# An antibody Fv against an OsmC family protein: a study in recognition

The target was an OsmC family protein from Aquificota, and the sequence shown may be a single domain of it.

Target sequence: MAEEKTAVIKLTDEGFIGMMENKDFVLNLTNTTFNATDLMLISIGYCFGITVDAYVKHKNLSISNLRINVKGKKHETENRYEKVDIEVSFDGNLTPEQRERIITIGKRGCTVSNSMLKAPEINVILL

Starting antibody, VH then VL: VH: QVQLQESGPGLVKPSETLSLTCAVSGHIIEIDDDLGWIRQPPGRGLEWIGSIGFLNNIYTNPSLKSRATISVDTSKNQFSLKLNSVTAADTAVYYCAREDDDIIAYAYWGQGTLVTVSS VL: DIQLTQSPSFLSASVGDRVTIICRASQGISSLLAWYQQKPGKAPKLLIYAASRLQSGVPSRFSGSGSGTEFTLTISSLQPEDFATYYCQQTDLYPFTFGQGTKVEIK

Predicted starting complex, target first:
Amino acid sequence: MAEEKTAVIKLTDEGFIGMMENKDFVLNLTNTTFNATDLMLISIGYCFGITVDAYVKHKNLSISNLRINVKGKKHETENRYEKVDIEVSFDGNLTPEQRERIITIGKRGCTVSNSMLKAPEINVILL
Amino acid sequence: QVQLQESGPGLVKPSETLSLTCAVSGHIIEIDDDLGWIRQPPGRGLEWIGSIGFLNNIYTNPSLKSRATISVDTSKNQFSLKLNSVTAADTAVYYCAREDDDIIAYAYWGQGTLVTVSS
Amino acid sequence: DIQLTQSPSFLSASVGDRVTIICRASQGISSLLAWYQQKPGKAPKLLIYAASRLQSGVPSRFSGSGSGTEFTLTISSLQPEDFATYYCQQTDLYPFTFGQGTKVEIK
Repeated sequence: MAEEKTAVIKLTDEGFIGMMENKDFVLNLTNTTFNATDLMLISIGYCFGITVDAYVKHKNLSISNLRINVKGKKHETENRYEKVDIEVSFDGNLTPEQRERIITIGKRGCTVSNSMLKAPEINVILL
Repeated sequence: QVQLQESGPGLVKPSETLSLTCAVSGHIIEIDDDLGWIRQPPGRGLEWIGSIGFLNNIYTNPSLKSRATISVDTSKNQFSLKLNSVTAADTAVYYCAREDDDIIAYAYWGQGTLVTVSS
Repeated sequence: DIQLTQSPSFLSASVGDRVTIICRASQGISSLLAWYQQKPGKAPKLLIYAASRLQSGVPSRFSGSGSGTEFTLTISSLQPEDFATYYCQQTDLYPFTFGQGTKVEIK
């Protein structure tokens, strides 16, 4: 079954806010030092991280100090990021095979990074 | 010992839906499995059709253009493939396979079942 | 999508020979490559996973190496039962992809 989500971005007198159509929350974007591409990098790391966390909880594995550094490199001449590196560290009494599985599950299961690797169709419609 | 067994009709008419089921024994299907379908036309190479990955997310080969539907039935410990609008080009041996917990590859395969698409 | 190209596509060798099969990926896949052996009428059998790790029950004459975009399967001393077709598969990202296969015949 295909999942469909709608996000709404509004410009208010105080700046931009973000919302999800079916969720009761408001994301305040008005008074920040970060921009849209910072949010993109954070979303990649968050998607990877929640996938890893779900996997380790499912397997009853004990890890601590999960840290995910997401490093984006902007193209020198084009207005886009050309490379994103996800650096992962965590503590735990795990075999090398278990550690490789965790990383692989995180990478395969991240919808955000998968949507970048295989670009979606983007349509702009004036209502 | 983990075993996989394909079942389903060996003959399917053009334009109809190919439907296969893989029964898993010796292992209870979990959300951390990768449960795949792979096919091989006679005399040809292997083609990955799709799989059920972590958290039961479904992935399919774009070459099949949404004709493939993969599902899991945990109550029966089975997963299934439906391929709609088949043609003679879909004639192949169909395999189900499972990625082992600590092995990042398909370690377990069914024996395969030939599905012939013919009128 | 990640294309895998195997070379050679066909190989004829004698019992006792050292056989090398190469798999090249169209982009980096770190070490997430598997090798399978398939005999006529049988399902593929996993030989090597994670580029270099030998699957349980596989003879030690089989070995794998490589990372990134180039990978090698080696059979150190070819045996009569090694007549088969060999496939590489990347397990890094969906869609998973296979190489086109290398058919090994015994002279």

All structures and all effects on binding described here were computed by a structure prediction model; none was measured in a laboratory. Residues are numbered sequentially along each chain, H: and L: mark the antibody's heavy and light chains, and residues without a prefix belong to the target.

## CDR-H2 against Tyr55 and Ile105

Following H:Phe54Leu, the target was predicted to be bound far worse than by the current lead, which at this point was the starting design. H:Phe54 lies in CDR-H2, and its ring rested against Thr51, Ala54, Tyr55 and Ile105 of the target. With leucine there, the model could not place the residue confidently, so no replacement contacts can be described. A plausible reason is that leucine, smaller and without an aromatic ring, filled this largely nonpolar site less well. The lead kept H:Phe54.

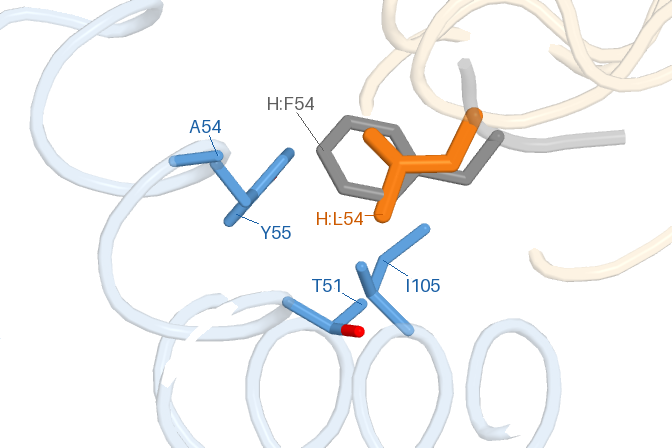
The H:Phe54Leu mutation beside target residues Thr51, Ala54, Tyr55 and Ile105, with the old side chain in gray, the new one in orange and the target's residues in blue. In every panel, a dashed line is a polar contact in that particular model; only those that persist from model to model count as bonds in the text.

## CDR-H1 and CDR-H3 between His58 and Arg101

Benchmarked against the current lead, the variant carrying H:Asp34Glu in CDR-H1 and H:Asp102Trp in CDR-H3 was predicted to rank higher for binding. H:Asp34 had only grazed Arg108 of the target, and the glutamate did much the same. The clearer change was at position 102, where the aspartate had no steady partner and the tryptophan lay against Tyr55, Lys59, Gln98 and Arg101. The large aromatic side chain probably supplied contact surface that aspartate lacked, though the two mutations were not separated. Both were carried into the new lead.

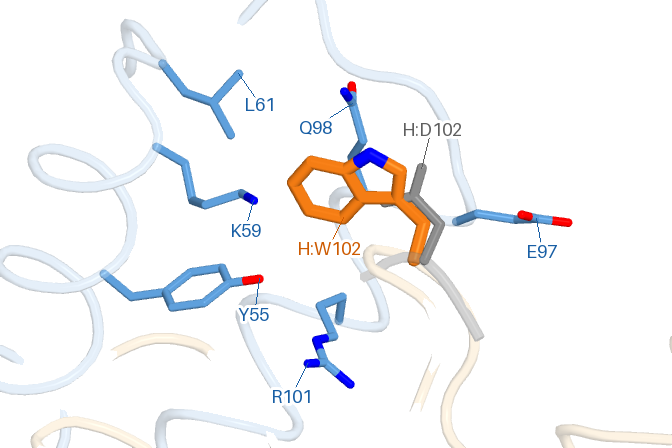
The H:Asp102Trp mutation, shown with target residues Tyr55, Lys59, Leu61, Glu97, Gln98 and Arg101.

The variant combining H:Glu30Tyr in CDR-H1 with H:Ile104Tyr in CDR-H3 looked, in the predictions, like a far worse binder than the current lead. H:Glu30 had formed a hydrogen bond with His58, while H:Ile104 had nestled against Glu100, Arg101 and Thr104. Neither tyrosine was placed with confidence. The bulkier, more polar tyrosine may have suited isoleucine's site poorly, but the contacts cannot show which mutation did the harm. The lead was unchanged.

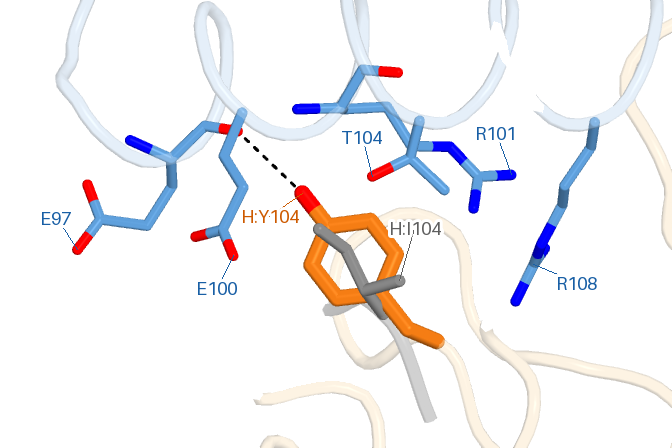
The H:Ile104Tyr mutation, shown with target residues Glu97, Glu100, Arg101, Thr104 and Arg108.

With H:Glu30Lys and H:Trp102Leu together, target binding was predicted to be preserved at about the level of the current lead. The lysine made only slight contact with His58, in place of the glutamate's hydrogen bond. The leucine still touched Gln98 and Arg101 but no longer reached Tyr55 or Lys59. Meanwhile H:Asp32 gained a hydrogen bond to His58, which may have offset part of what was lost. With no predicted advantage, neither mutation was adopted, and the lead kept H:Glu30 and H:Trp102.

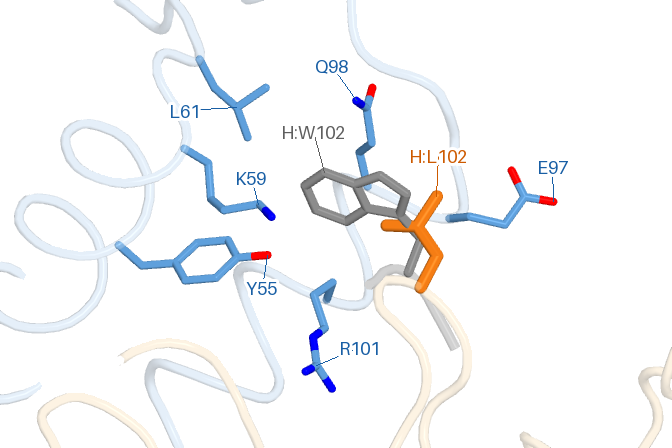
The H:Trp102Leu mutation, shown with target residues Tyr55, Lys59, Leu61, Glu97, Gln98 and Arg101.

## The two CDR3 loops over Arg108, Lys107 and Lys118

Following H:Glu99Asp in CDR-H3 and L:Leu93Arg in CDR-L3, the target was predicted to be bound far worse than by the current lead. H:Glu99 had formed salt bridges with Arg101 and Arg108, and L:Leu93 had made nonpolar contact with Lys107 and Leu117. The model gave no dependable position for either new residue. Arginine would have brought positive charge towards Lys107, a likely source of repulsion, but the shorter aspartate could also have contributed. Neither mutation was kept.

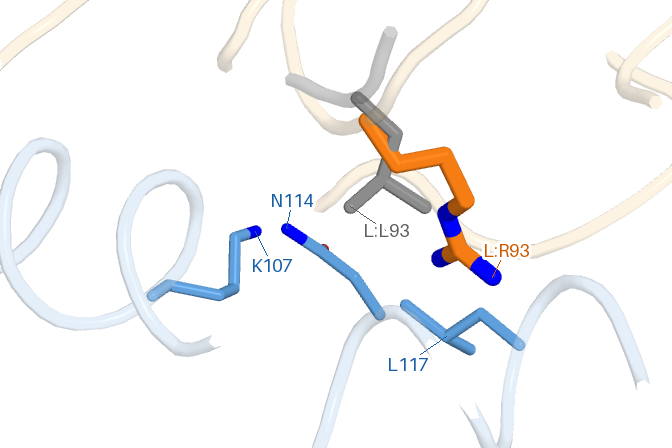
The L:Leu93Arg mutation, shown with target residues Lys107, Asn114 and Leu117.

Benchmarked against the current lead, the variant with H:Asn57Lys in CDR-H2 and H:Ile103Gly in CDR-H3 was predicted to rank higher for binding. H:Asn57 had no steady contact, whereas the lysine lightly approached Gly109 and Thr111. H:Ile103 had only brushed Arg101; the glycine formed a hydrogen bond to it through its backbone. Hydrogen bonds to Arg108 also appeared from the backbone of H:Ile104 and from L:Thr91, while H:Ile104 lost its contact with Glu100 and L:Leu93 its contact with Lys107. Glycine, having no side chain, may have let the loop's backbone take a larger part, but the credit remains shared. Both mutations entered the lead.

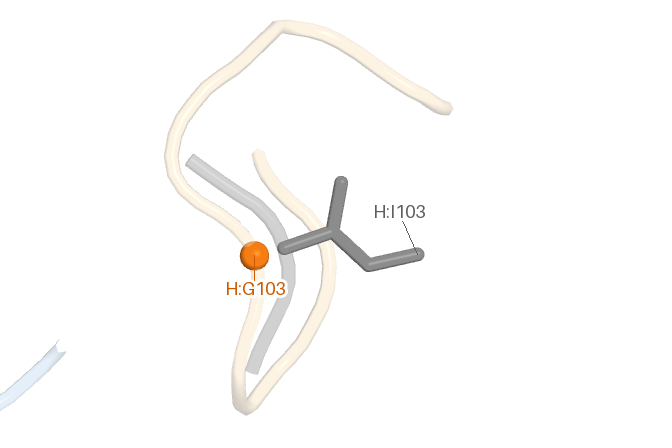
The H:Ile103Gly mutation, with no target residue close enough to be drawn.

The L:Tyr94Trp variant, a single change in CDR-L3, looked like a better binder than the current lead in the predictions. The tyrosine had lain against Arg108; the tryptophan settled against Lys118 instead. Elsewhere, H:Glu34 gained contact with Ile105 and a salt bridge with Arg108, and the side chain of H:Lys57 formed a hydrogen bond to the backbone of Gly109. Against this, the backbone hydrogen bonds from H:Asp32 to Arg101 and from H:Ile104 to Arg108 disappeared, as did the contact between L:Leu32 and Thr104. Tryptophan's larger aromatic surface probably suited the long side chain of Lys118. This mutation joined the lead.

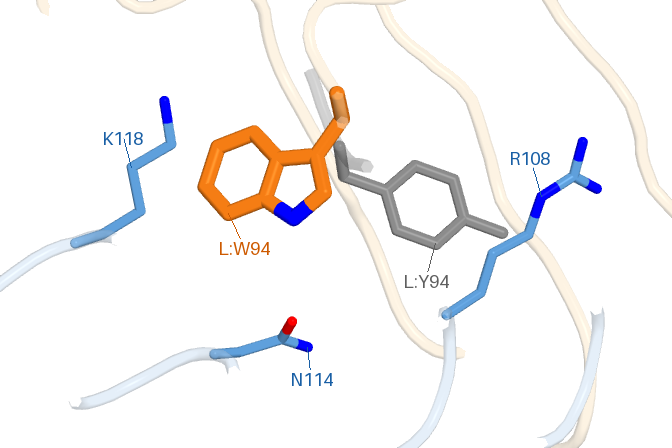
The L:Tyr94Trp mutation, shown with target residues Arg108, Asn114 and Lys118.

When H:Trp102Ser and L:Trp94Tyr were introduced together, predicted target binding was greatly diminished relative to the current lead. H:Trp102 had covered Tyr55, Lys59, Leu61, Gln98 and Arg101; the serine only skimmed Glu97. L:Tyr94 returned to Arg108 and gave up Lys118. New hydrogen bonds from H:Asp32 to Arg101 and from L:Thr91 to Arg108 did not compensate, and the side-chain hydrogen bond from H:Tyr59 to the backbone of Arg108 was lost. Small, polar serine probably could not replace tryptophan's contact surface, although the change at L:94 may have added to the loss. The lead retained both tryptophans.

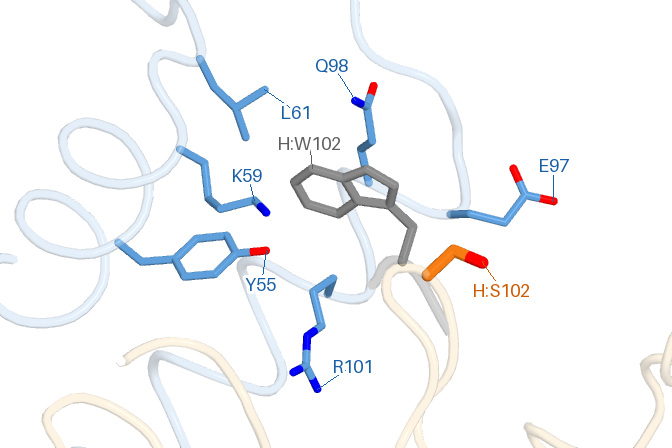
The H:Trp102Ser mutation, shown with target residues Tyr55, Lys59, Leu61, Glu97, Gln98 and Arg101.

## CDR-H2 again, with CDR-L1 and CDR-H3

Following H:Phe54Leu, now paired with L:Leu32Ile in CDR-L1, the target was predicted to be bound far worse than by the current lead. This time the leucine was placed, touching Thr51, Tyr55 and Ile105 but not Ala54. L:Ile32 made firmer contact with Thr104 than L:Leu32 had, and H:Asp101 gained a salt bridge with Lys59. Even so, H:Tyr59 lost its packing against Arg108, and H:Ile104 its contact with Glu100. The missing aromatic ring at position 54 is again a likely contributor, though this pair did not isolate it. The lead stayed as it was.

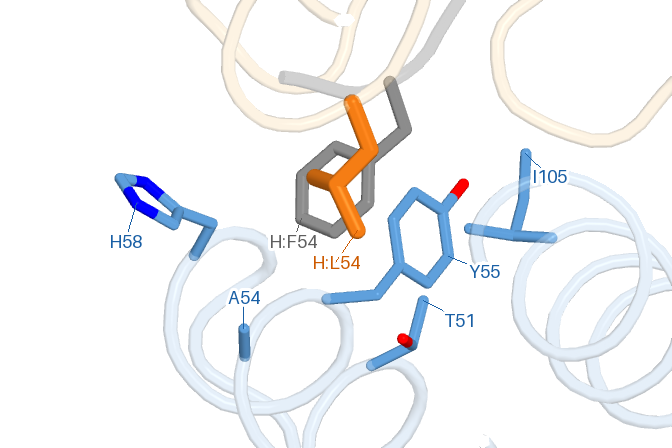
The H:Phe54Leu mutation in the later lead, shown with target residues Thr51, Ala54, Tyr55, His58 and Ile105.

Benchmarked against the current lead, the variant with H:Phe54Met and H:Asp101Val was predicted to rank far lower for binding. The methionine kept contact with Ala54, Tyr55 and Ile105 but lost Thr51. H:Val101, in CDR-H3, retained the hydrogen bond to Arg101 because that bond came from the backbone. L:Tyr49 and H:Trp102 even gained contacts with Glu97. The listed contacts therefore do not account for so large a loss; removing a negative charge near Arg101 may have mattered, as may losing the ring at position 54. Neither mutation was adopted.

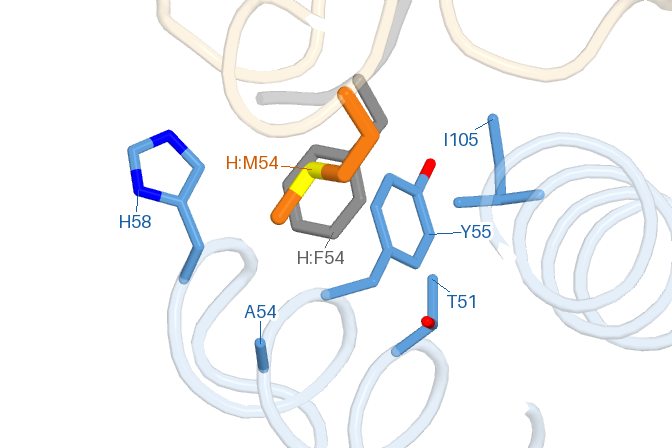
The H:Phe54Met mutation, shown with target residues Thr51, Ala54, Tyr55, His58 and Ile105.

## CDR-H3, CDR-H1 and CDR-L3 along the helix

The variant with H:Ile104Trp and L:Pro95Gln looked like a far worse binder than the current lead in the predictions. H:Trp104 met Glu97, Glu100 and Thr104, adding a hydrogen bond to Thr104 but giving up Arg101. L:Pro95 in CDR-L3 had made only marginal contact with Lys118, and the glutamine made none. H:Glu34 also lost its contact with Ile105. Tryptophan may simply have been too large for isoleucine's place, but the contacts alone do not explain the size of the drop. The lead kept H:Ile104 and L:Pro95.

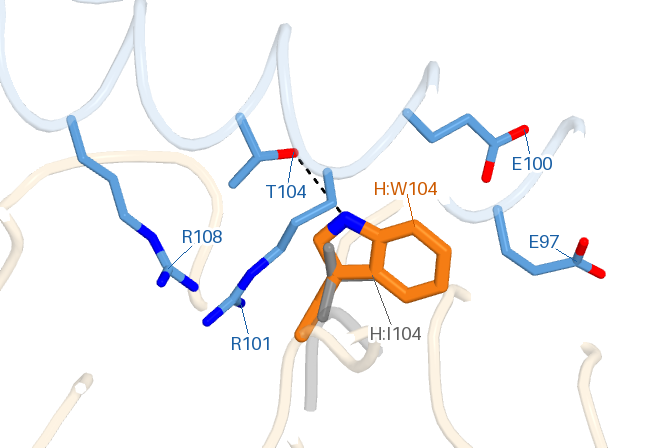
The H:Ile104Trp mutation, shown with target residues Glu97, Glu100, Arg101, Thr104 and Arg108.

With H:Glu34Asp and L:Phe96Leu combined, predicted target binding was diminished relative to the current lead. H:Glu34 had touched Ile105 and paired with Arg108; the aspartate formed salt bridges with both Arg101 and Arg108 but lost Ile105. In CDR-L3, L:Phe96 had rested on Arg108, whereas the leucine found no steady contact. L:Arg53 also lost its salt bridge with Glu97. Since the charge pairing at position 34 survived, lost packing is the likelier explanation, with its source unresolved. Neither mutation was carried forward.

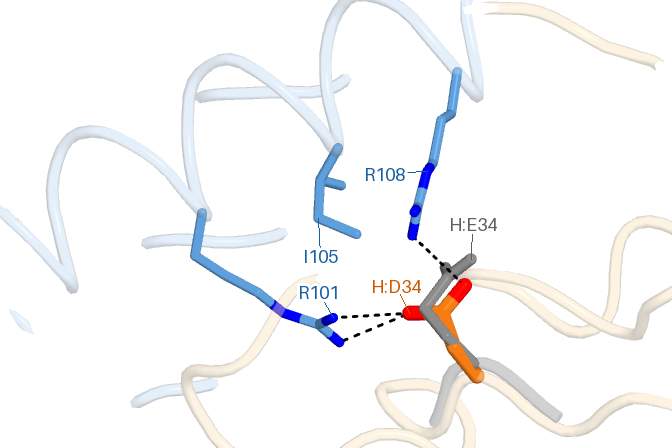
The H:Glu34Asp mutation, shown with target residues Arg101, Ile105 and Arg108.

Following H:Tyr59Gln in CDR-H2 and H:Trp102Tyr in CDR-H3, the target was predicted to be bound worse than by the current lead. The side chain of H:Tyr59 had packed against Arg108 and formed a hydrogen bond to its backbone; the glutamine made only loose contact with Arg108 and Asn114. H:Tyr102 held on to Gln98 alone among tryptophan's five partners. A new backbone hydrogen bond from L:Asp92 to Lys107 did not make up the difference. Reduced aromatic surface at both positions is a reasonable inference, but their shares are unknown. The lead was unchanged.

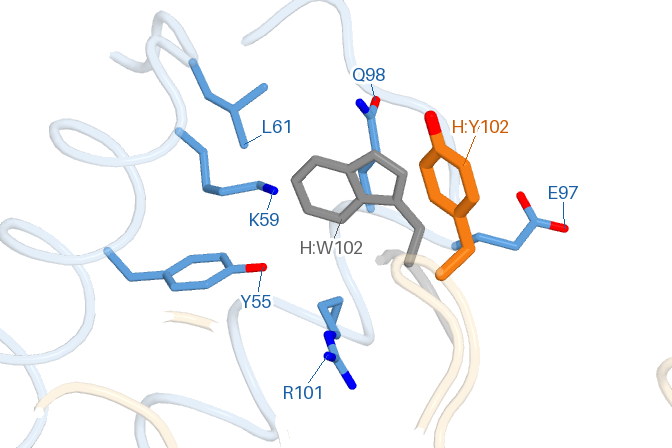
The H:Trp102Tyr mutation, shown with target residues Tyr55, Lys59, Leu61, Glu97, Gln98 and Arg101.

Benchmarked against the current lead, the variant with L:Asp92Tyr and L:Trp94Leu, both in CDR-L3, was predicted to rank lower for binding. L:Asp92 had formed a salt bridge with Lys107; the tyrosine offered only a backbone hydrogen bond to it. L:Leu94 lost tryptophan's contact with Lys118. The variant thus gave up a negative charge and an aromatic surface beside two lysines, a likely but undivided cost. The lead kept L:Asp92 and L:Trp94.

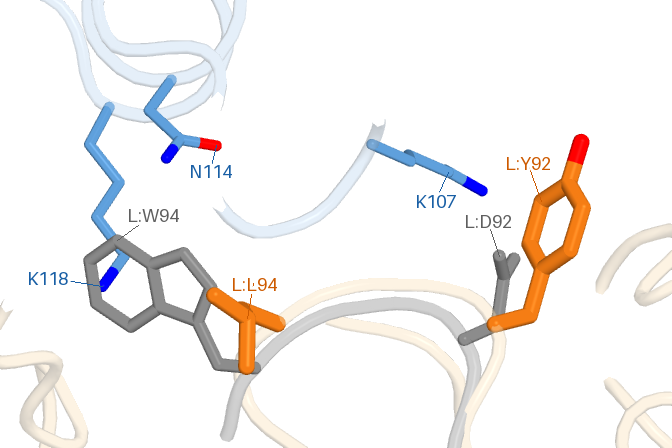
The L:Asp92Tyr and L:Trp94Leu mutations, shown with target residues Lys107, Asn114 and Lys118.

The variant with H:Glu34Pro in CDR-H1 and L:Leu32Phe in CDR-L1 looked like a worse binder than the current lead in the predictions. The proline lost both the contact with Ile105 and the salt bridge with Arg108, keeping only a faint touch on Arg101. L:Phe32 made light contact with Thr104 and Lys107, little more than the leucine had. Uncharged proline could not pair with Arg108, which probably contributed. Neither mutation was adopted.

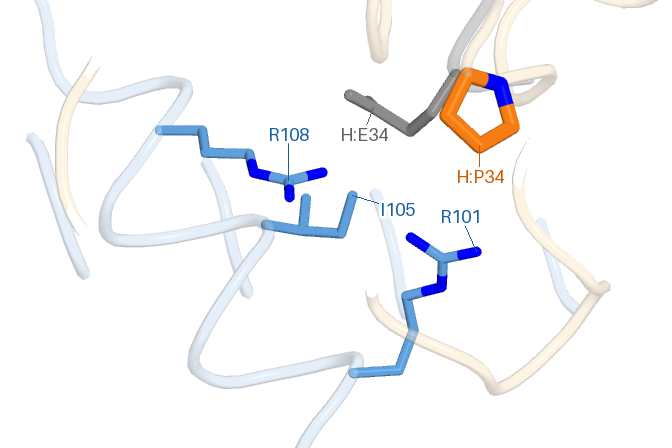
The H:Glu34Pro mutation, shown with target residues Arg101, Ile105 and Arg108.

With H:Glu30His alone, in CDR-H1, target binding was predicted to be preserved at about the level of the current lead. The glutamate had only lightly met His58, and the histidine made no steady contact. H:Phe54 gained contact with His58, while H:Asp32 lost its packing there and H:Trp102 lost Tyr55. With so little resting on the original side chain, a small effect is unsurprising. The mutation was not carried forward.

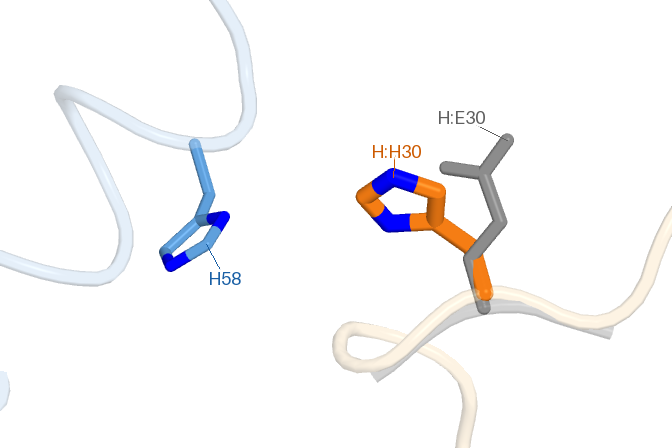
The H:Glu30His mutation, shown with target residue His58.

The overall best design was therefore the lead established by L:Tyr94Trp, which also carried H:Asp34Glu, H:Asn57Lys, H:Ile103Gly and H:Asp102Trp. It was predicted to bind far better than the starting design, with moderate confidence in its modelled interface.

Final antibody, VH then VL: VH: QVQLQESGPGLVKPSETLSLTCAVSGHIIEIDDELGWIRQPPGRGLEWIGSIGFLNKIYTNPSLKSRATISVDTSKNQFSLKLNSVTAADTAVYYCAREDDWGIAYAYWGQGTLVTVSS VL: DIQLTQSPSFLSASVGDRVTIICRASQGISSLLAWYQQKPGKAPKLLIYAASRLQSGVPSRFSGSGSGTEFTLTISSLQPEDFATYYCQQTDLWPFTFGQGTKVEIK

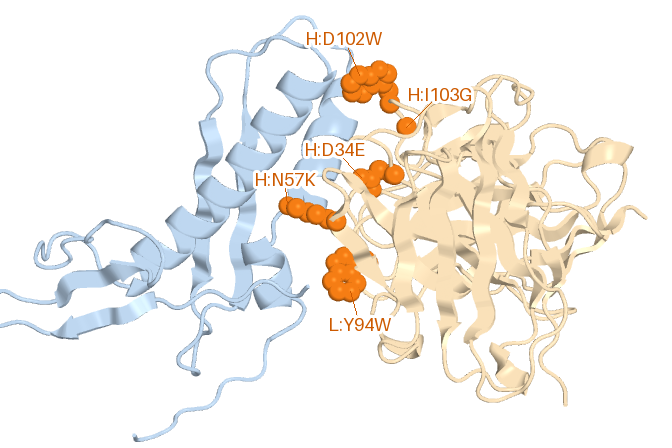
The whole final complex, with the target in pale blue, the binder in pale orange and the side chains that differ from the start as orange spheres.

## What this target wants from a binder

The predictions favor an aromatic anchor at H:54, facing Thr51, Ala54, Tyr55 and Ile105. Leucine was far worse there on its own, and neither leucine nor methionine did well in combination. At H:102 they favor a broad side chain that can span Tyr55 to Arg101. Tryptophan is the best supported, serine and tyrosine fared worse in pairs, and leucine held level in another pair, so the preference is not absolute. At L:94, tryptophan beside Lys118 was favored over tyrosine in a direct comparison.

The target's basic residues call for acidic partners: H:Glu99 and H:Glu34 towards Arg101 and Arg108, H:Asp32 towards Lys59, and L:Asp92 towards Lys107. Conversely, L:Arg53 suits Glu97 and Glu100. At H:34, glutamate's added contact with Ile105 may matter as well as its charge. H:Ile104 appears best left as a medium-sized nonpolar residue, since both aromatic replacements came in far worse variants. H:Tyr59 and L:Phe96 also seem worth keeping, though each was tested only alongside another change. H:30 looks tolerant, at least of histidine.

What the predictions advise against is shrinking the aromatic anchors, placing positive charge near Lys107, and removing acids that face the arginines and lysines. Several of these lessons rest on paired mutations, so single changes would be needed to settle them.